# Nanobody design against a PrcB C-terminal domain-containing protein

The target is the PrcB C-terminal domain-containing protein of Tamilnaduibacter salinus.

Target sequence: MIRIRWFAGLLASAALTGCAAIGSSGPVVTASLSSSHCGFTAEGLTLVSSESDWQQLQQDRVGALPPWPARDDRSMLVISMGERPTGGYSIEMRDARIRDELLVIDVLVERPGDGMVSQALTTPCAILNVPSEGWDEVVVKDKTDNLFYQKL

Starting nanobody, numbered sequentially along the chain: QVQLVESGGGLVQAGGSLRLACIASGRTSRITIMAWFRQAPGKEREFVAAIVVRHGLKYYGESVKGRFTISRDNAKNTVYLQMNRLKPEDTAVYFCAAGEPGYISKRVFFPADFWGQGTQVTVSS

Predicted complex (target, then binder):
Amino acid sequence: MIRIRWFAGLLASAALTGCAAIGSSGPVVTASLSSSHCGFTAEGLTLVSSESDWQQLQQDRVGALPPWPARDDRSMLVISMGERPTGGYSIEMRDARIRDELLVIDVLVERPGDGMVSQALTTPCAILNVPSEGWDEVVVKDKTDNLFYQKL
Amino acid sequence: QVQLVESGGGLVQAGGSLRLACIASGRTSRITIMAWFRQAPGKEREFVAAIVVRHGLKYYGESVKGRFTISRDNAKNTVYLQMNRLKPEDTAVYFCAAGEPGYISKRVFFPADFWGQGTQVTVSS
């Protein structure tokens, strides 16, 4: 049972740990789907705020969408890359946070390199479970590249 | 109900620099995006750069990326375009634009609600 009395010269590193733990007290956003065949042919962001609208989207497409959130304070955000001429494209959420009513979503986007890919049309997307309130602007970023911005 | 007034255009030699300014006045509280477009004679209007007013997020057309910088002075409702390493193909009328739209992408389909009168930039070889 050892008591720490003095390492007063080490105060610079302690504050980072405490602030990070407090600021991440639960997931703000969870990923519901990442797929190459979502059926959204237009590039951009779509926010769906009701289960009935979500069910209507499901009826209009072949692939299964994830189920509507069980909580009543959630919405679905579709991040669509649009129709692409080949496979090898993907978009996947890595992290998300809200700052000053701005929803910041970090994604990993992959594009075909020089290798062989399928020559079929694809519709890559990510679908996220997001809070219904607390934000009215969103930015989607891949590293330092701002891919999409929308004010809702 | 929003007026945009551009300034800073002129004649410059290739490789030179210019700084354009756009002052917004009127009912500016709903403006979410301010932008620069340009139009050369006989061509369609081309996107140059945009800034999201509240958060300072910046977007650039591919032909100007790395050479032009958009910035904003929030206190003065003024947006600037710093244009460096100018080329003869940068010759155009440059328009300030502003809008309430909630959308920008890398392809930049930005429907502006308000437009300035434009300022001429001429880059000689």
């Amino acid at each position: 049972m050892i008591r720490i009395r003095w390492f007063a010269g080490l105060l610079a590193s302690a504050a980072l740990t405490g602030c990070a733990a407090i600021g991440s007290s639960g997931p703000v956003v969870t990923a519901s789907l990442s797929s190459s065949h979502c059926g959204f042919t237009a590039e951009g962001l779509t926010l769906v705020s009701s289960e009935s609208d979500w069910q209507q989207l499901q009826q209009d497409r072949v692939g299964a969408l994830p189920p509507w959130p069980a909580r009543d304070d959630r919405s679905m955000l579709v991040i669509s890359m649009g129709e692409r001429p080949t496979g090898g494209y993907s978009i996947e959420m890595r992290d998300a946070r809200i700052r000053d009513e701005l929803l910041v979503i970090d994604v990993l986007v992959e594009r075909p390199g020089d290798g062989m890919v399928s020559q079929a049309l694809t519709t890559p997307c990510a679908i996220l479970n997001v809070p219904s309130e607390g934000w009215d602007e969103v930015v989607v970023k891949d590293k330092t590249d701002n891919l999409f911005y929308q004010k809702l | 109900q929003v007026q945009l007034v551009e300034s800073g255009g002129g004649l410059v030699q290739a490789g030179g620099s210019l700084r354009l300014a756009c002052i917004a006045s009127g009912r500016t509280s709903r403006i979410t995006i301010m932008a620069w477009f340009r139009q050369a004679p006989g061509k369609e209007r081309e996107f140059v750069a945009a800034i999201v007013v509240r958060h300072g997020l910046k977007y650039y057309g591919e032909s100007v990326k790395g050479r032009f910088t958009i910035s904003r002075d929030n206190a003065k409702n003024t947006v600037y375009l710093q244009m460096n390493r100018l080329k003869p193909e940068d010759t155009a009328v440059y328009f300030c634009a502003a809008g309430e739209p909630g959308y920008i992408s890398k392809r930049v389909f930005f429907p502006a609600d308000f437009w300035g009168q434009g300022t001429q930039v001429t880059v000689s070889s």

All structures and outcomes here are computed predictions, and none has been checked by experiment.

## Mutant 1

Q: With the starting nanobody as the template, what follows from Y to W at position 103 and I to G at position 104, both in CDR3?

A: The mutant underperforms in silico and cannot be placed reliably on the target. In the template, Y103 only grazes target E43, Y149 and Q150, while I104 rests against target Y149 and shares a backbone hydrogen bond with it. Glycine removes that side chain and may loosen the backbone, but the bulkier tryptophan could also be responsible.

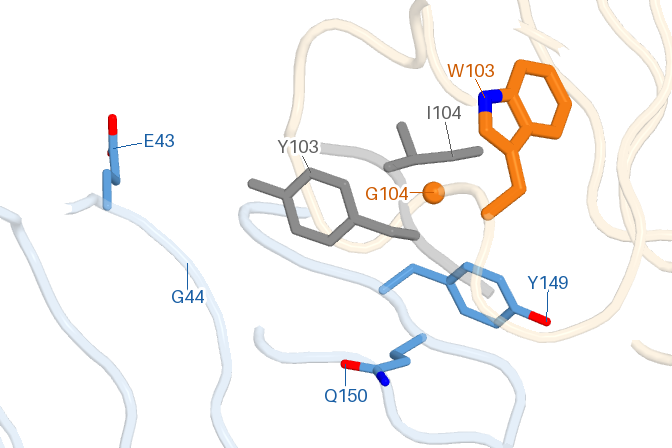
Y to W at position 103 and I to G at position 104 near target E43, G44, Y149 and Q150, with old side chains gray, new ones orange and target residues blue. Only one of the repeated predictions is pictured each time, with dashes for its possible hydrogen bonds; the text counts only contacts that most of the models share.

## Mutant 2

Q: What does R to K at position 54, in CDR2, do?

A: The modelled interface is essentially unchanged, so the template stays. R54 forms salt bridges with target E101, D136 and E137 and hydrogen-bonds to the backbone of target D100. Lysine keeps only the bridges to E101 and E137, while binder Y103 gains contact with target G44. A positive charge near this acidic patch may matter more than arginine's full network.

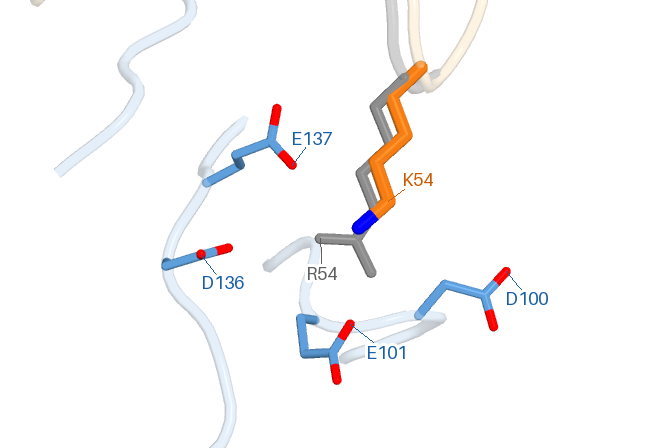
R to K at position 54, with target D100, E101, D136 and E137.

## Mutant 3

Q: How does S to H at position 105, in CDR3, fare?

A: It performs on a par with the template and is not kept. Serine touches target F148; histidine also reaches target E43 and G44, hydrogen-bonding to the E43 backbone. Binder K106 now touches E43, and binder R107 takes over its salt bridge with target D145. The added contacts bring no net predicted gain.

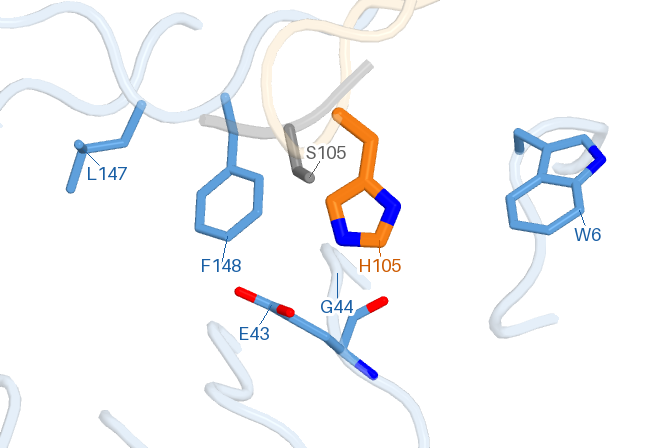
S to H at position 105, with target E43, G44, L147 and F148.

## Mutant 4

Q: What about R to Q at position 54?

A: The modelled interface deteriorates, and no dependable pose emerges. Glutamine can form hydrogen bonds but cannot replace arginine's salt bridges to target E101, D136 and E137. Since lysine is tolerated here, the missing charge is the likely cause.

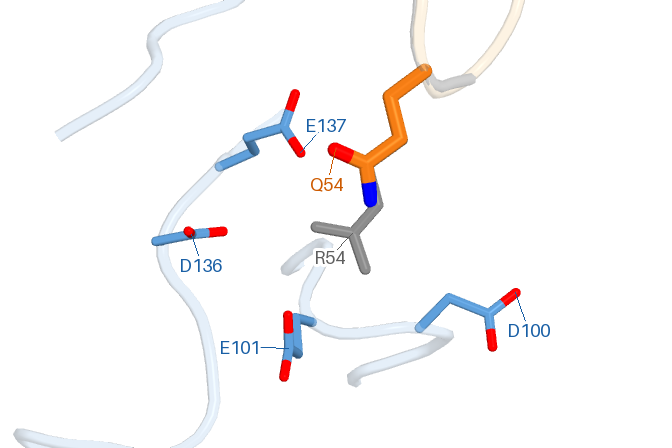
R to Q at position 54, laid onto the template's pose, with target D100, E101, D136 and E137.

## Mutant 5

Q: What happens with V to L at position 53 and L to F at position 57, both in CDR2?

A: The modelled interface improves greatly, and this mutant becomes the template. L57 lies against target V139 and Y149; phenylalanine keeps both and adds target N146. Its broad ring plausibly covers this largely hydrophobic surface better. Neither residue at position 53 makes steady contact, though an indirect contribution is possible. The gain comes even though binder R54 loses its bridges to target E101 and D136, keeping the one to E137.

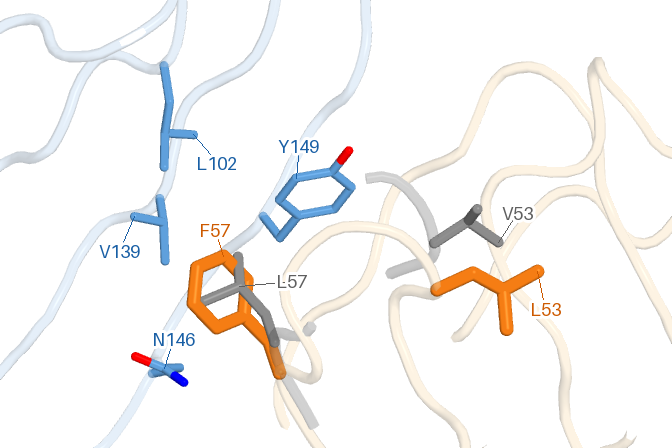
L to F at position 57 and V to L at position 53, with target L102, V139, N146 and Y149.

## Mutant 6

Q: How does the design respond to V to Q at position 108, in CDR3?

A: In silico it stays level, and valine is retained. V108 has no lasting contact with the target, whereas glutamine hydrogen-bonds to the backbone of target E43. Binder F57 also reaches target L102. The new bond may do little more than replace one to water.

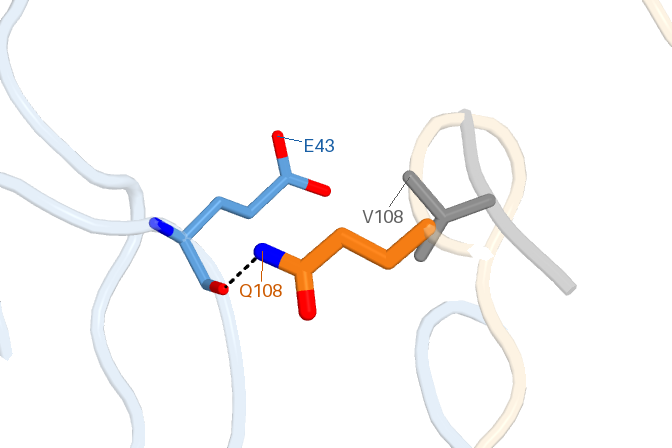
V to Q at position 108, with target E43.

## Mutant 7

Q: And R to Y at position 107, also in CDR3?

A: The modelled interface holds steady, leaving the template in place. R107 forms a salt bridge with target E43 but sits near the like charge of target R84. Tyrosine still touches E43 and hydrogen-bonds to target R111, so losing both attraction and repulsion may be an even trade. Elsewhere, binder F57 gains target L102 and binder K106 loses target D145.

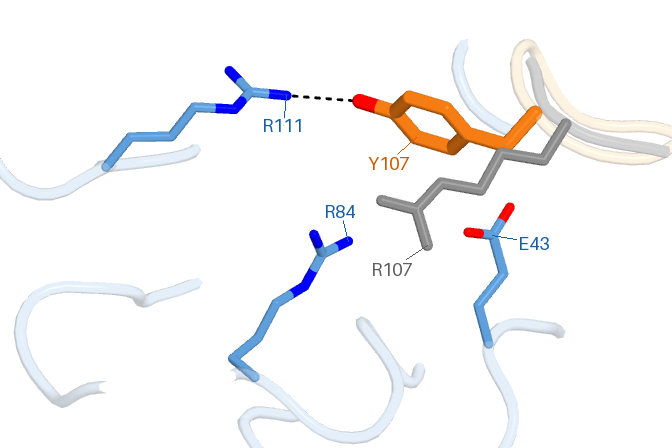
R to Y at position 107, with target E43, R84 and R111.

## Mutant 8

Q: What comes of R to Y at position 54 together with Y to K at position 103?

A: The mutant underperforms by a wide margin in silico, with no trustworthy placement. In the template, R54 pairs with target E137, and Y103 lies against target G44, F148 and Q150. One substitution removes a charge from an acidic site, and the other trades a ring for a flexible, charged chain. Either could do harm, and their shares cannot be separated.

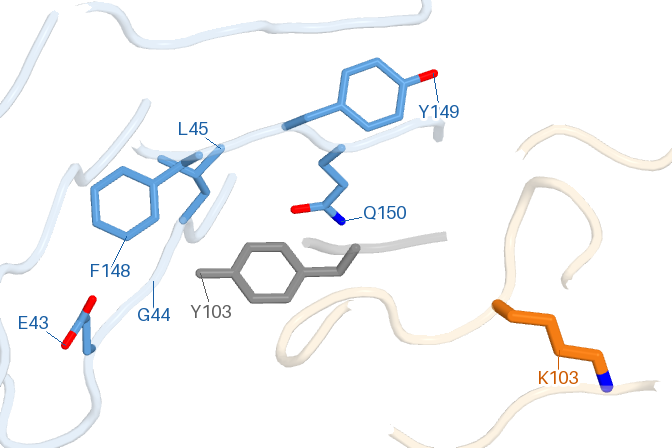
Y to K at position 103, laid onto the template's pose, with target G44, L45, F148 and Q150.

## Mutant 9

Q: What is the effect of Y to G at position 59, in CDR2, with G to D at position 102, in CDR3?

A: The modelled interface deteriorates sharply, and the pose becomes uncertain. Y59 touches target N146 and hydrogen-bonds to its backbone, which a glycine cannot reproduce. G102 shares a backbone hydrogen bond with target K151, and aspartate may crowd or bend that stretch of the loop. The loss could come from either change.

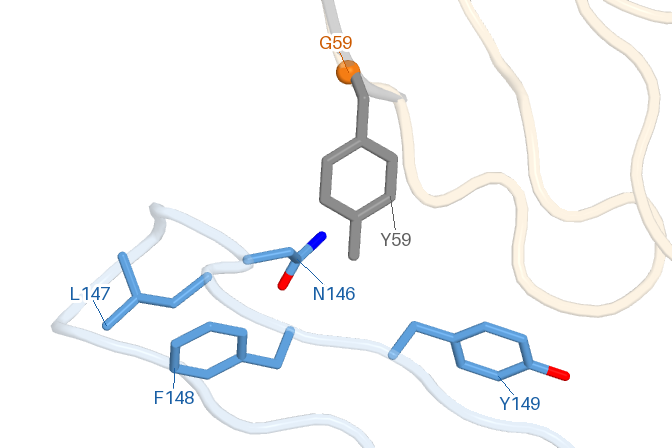
Y to G at position 59, laid onto the template's pose, with target N146, L147, F148 and Y149.

## Mutant 10

Q: Taken alone, what does G to R at position 102 do?

A: It underperforms the template in silico. The backbone hydrogen bond to target K151 survives and binder F57 gains target L102, so the contacts do not explain the drop. The loop may prefer a backbone shape that glycine adopts easily, which would also fit the aspartate mutant.

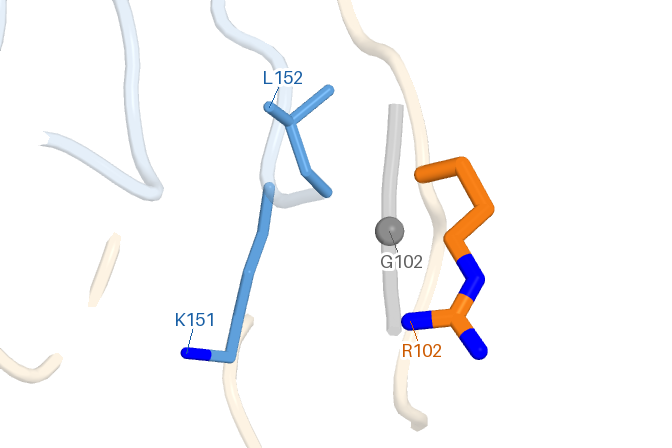
G to R at position 102, with target K151 and L152.

## Mutant 11

Q: Where does Y to V at position 103 leave the design?

A: The modelled interface deteriorates, so tyrosine stays. Its ring spans target G44, F148 and Q150, while valine reaches only Q150. Binder F57 picks up target L102, but that does not compensate. Valine is hydrophobic yet seems too short to cover this patch.

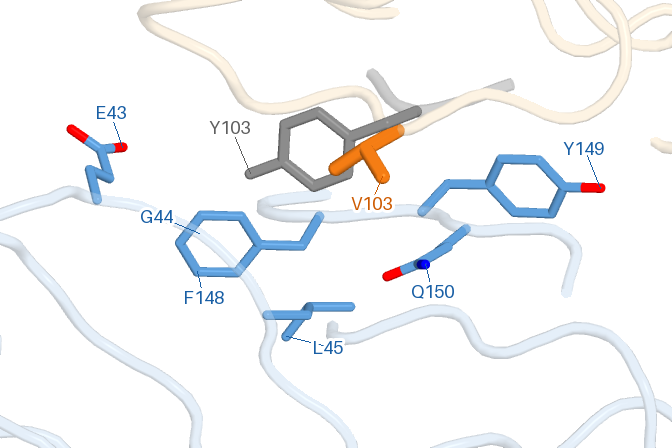
Y to V at position 103, with target G44, L45, F148 and Q150.

## Mutant 12

Q: What results from P to S at position 101, in CDR3?

A: This mutant far outperforms the template in silico and replaces it. Proline only brushes target K151, whereas serine settles against it. Binder Y103 now reaches target L45, Y59 reaches target Y149, and F57 reaches target L102. Binder H55 loses packing against target E137, as does K106 against target D145. Such scattered changes suggest that removing proline's rigid ring lets the loop, and with it the nanobody, seat better.

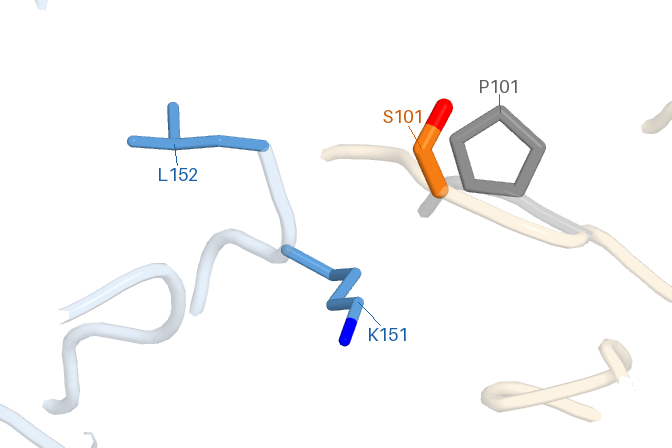
P to S at position 101, with target K151 and L152.

## Mutant 13

Q: How do Y to F at position 103 and K to S at position 106, both in CDR3, perform?

A: The modelled interface improves, and both substitutions enter the template. Phenylalanine keeps tyrosine's contacts with target G44, L45 and F148 but drops Q150. Lysine and serine at 106 both merely skim target L147. Binder Y59 gains a hydrogen bond to the backbone of target F148. A ring without a hydroxyl may suit the nonpolar patch, although shortening the lysine could equally contribute.

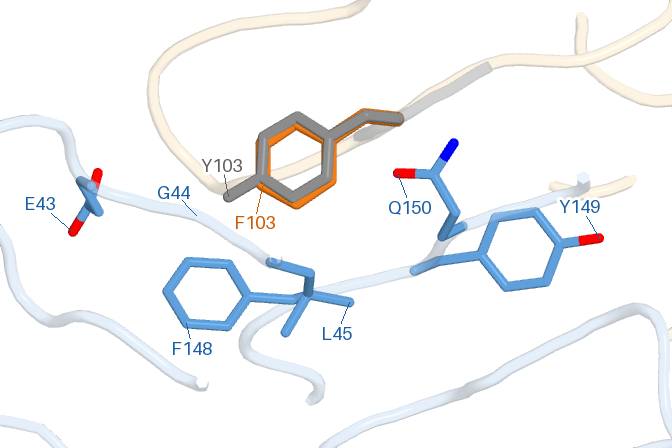
Y to F at position 103, with target G44, L45, F148 and Q150.

## Mutant 14

Q: What does V to I at position 52, in CDR2, bring?

A: The mutant underperforms in silico and is set aside. Both side chains touch target Y149, but with isoleucine, binder Y59 loses its hydrogen bond to the backbone of target F148. The extra carbon may crowd a snug site.

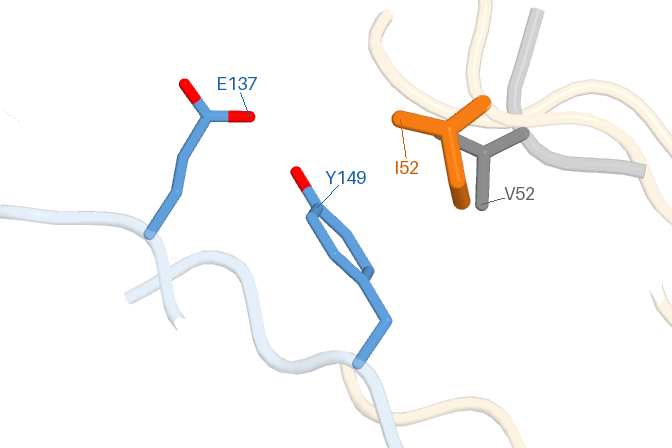
V to I at position 52, with target E137 and Y149.

## Mutant 15

Q: What about T to V at position 32, in CDR1, combined with S to T at position 101?

A: The modelled interface shows no clear change, and the template is kept. Valine preserves threonine's contact with target K151 and adds target Y149, while position 101 shifts from target K151 to L152. Gains and losses may cancel. Binder Y59 again loses its bond to target F148, so that loss alone need not lower a design's standing.

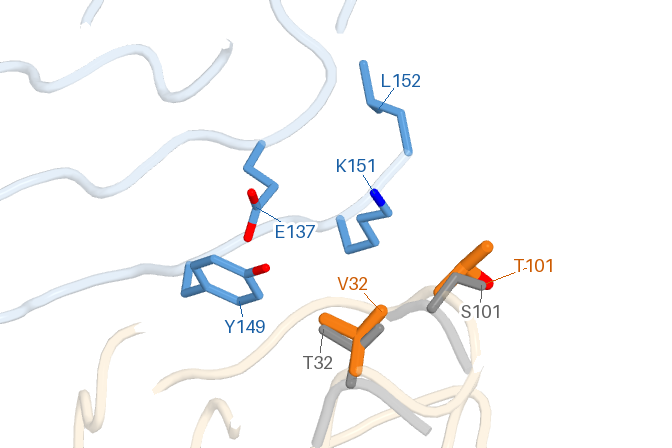
T to V at position 32 and S to T at position 101, with target Y149, K151 and L152.

## Mutant 16

Q: What follows from F to D at position 103?

A: The modelled interface deteriorates severely, and phenylalanine remains. Its ring covers target G44, L45 and F148, whereas aspartate leaves them and only grazes target Y149. Binder S101 also loses target K151. New hydrogen bonds from binder S106 to target E43 and the L147 backbone do not make up for this. A short, charged side chain appears poorly matched to the nonpolar surface.

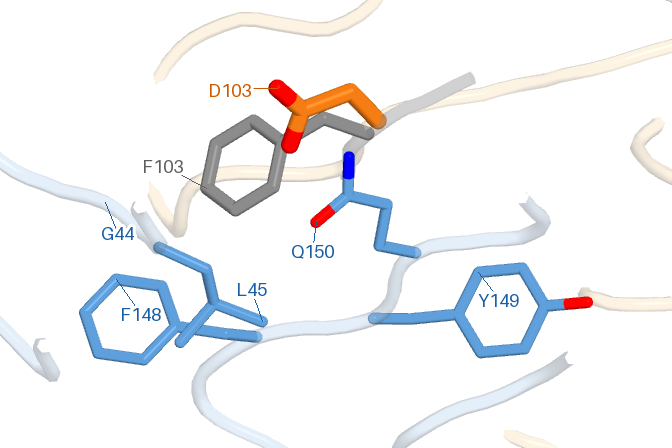
F to D at position 103, with target G44, L45, F148 and Y149.

## The resulting design

The best design is mutant 13, which far outperforms the starting nanobody in silico and has a confidently predicted interface. It carries V to L at position 53, L to F at 57, P to S at 101, Y to F at 103 and K to S at 106.

Final sequence: QVQLVESGGGLVQAGGSLRLACIASGRTSRITIMAWFRQAPGKEREFVAAIVLRHGFKYYGESVKGRFTISRDNAKNTVYLQMNRLKPEDTAVYFCAAGESGFISSRVFFPADFWGQGTQVTVSS

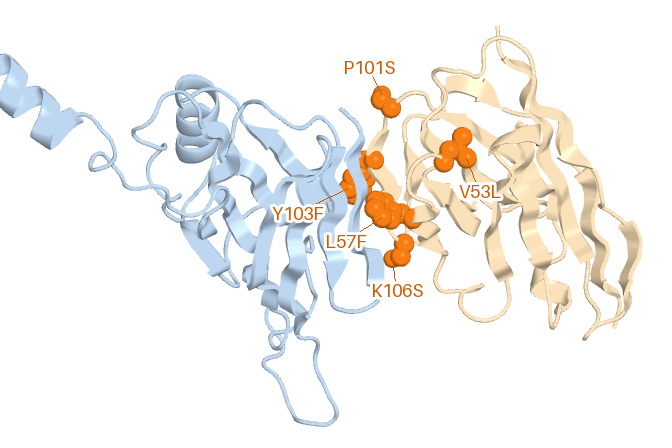
The final complex, with the target pale blue, the binder pale orange and side chains that differ from the start as orange spheres.

## What the target wants

The predictions favor a binder that runs CDR3 alongside the target strand ending at K151, with backbone hydrogen bonds from binder G102 to target K151 and from binder I104 to target Y149. Glycine is preferred at binder position 102, and serine over proline at 101.

Around target Y149, the favored design places I33, V52, F57, Y59 and I104, all hydrophobic or aromatic. Binder position 103 does best with a ring about the size of phenylalanine's, covering target G44, L45 and F148. Position 54 needs a positive charge facing target E137, to which binder H55 also hydrogen-bonds.

The models argue against a neutral residue at binder position 54, a larger one at 52 or 102, and a short or charged one at 103. Glycine at 59 or 104 is also suspect, though each is tried only alongside another substitution. New hydrogen bonds from binder positions 105, 107 and 108 offer no predicted advantage.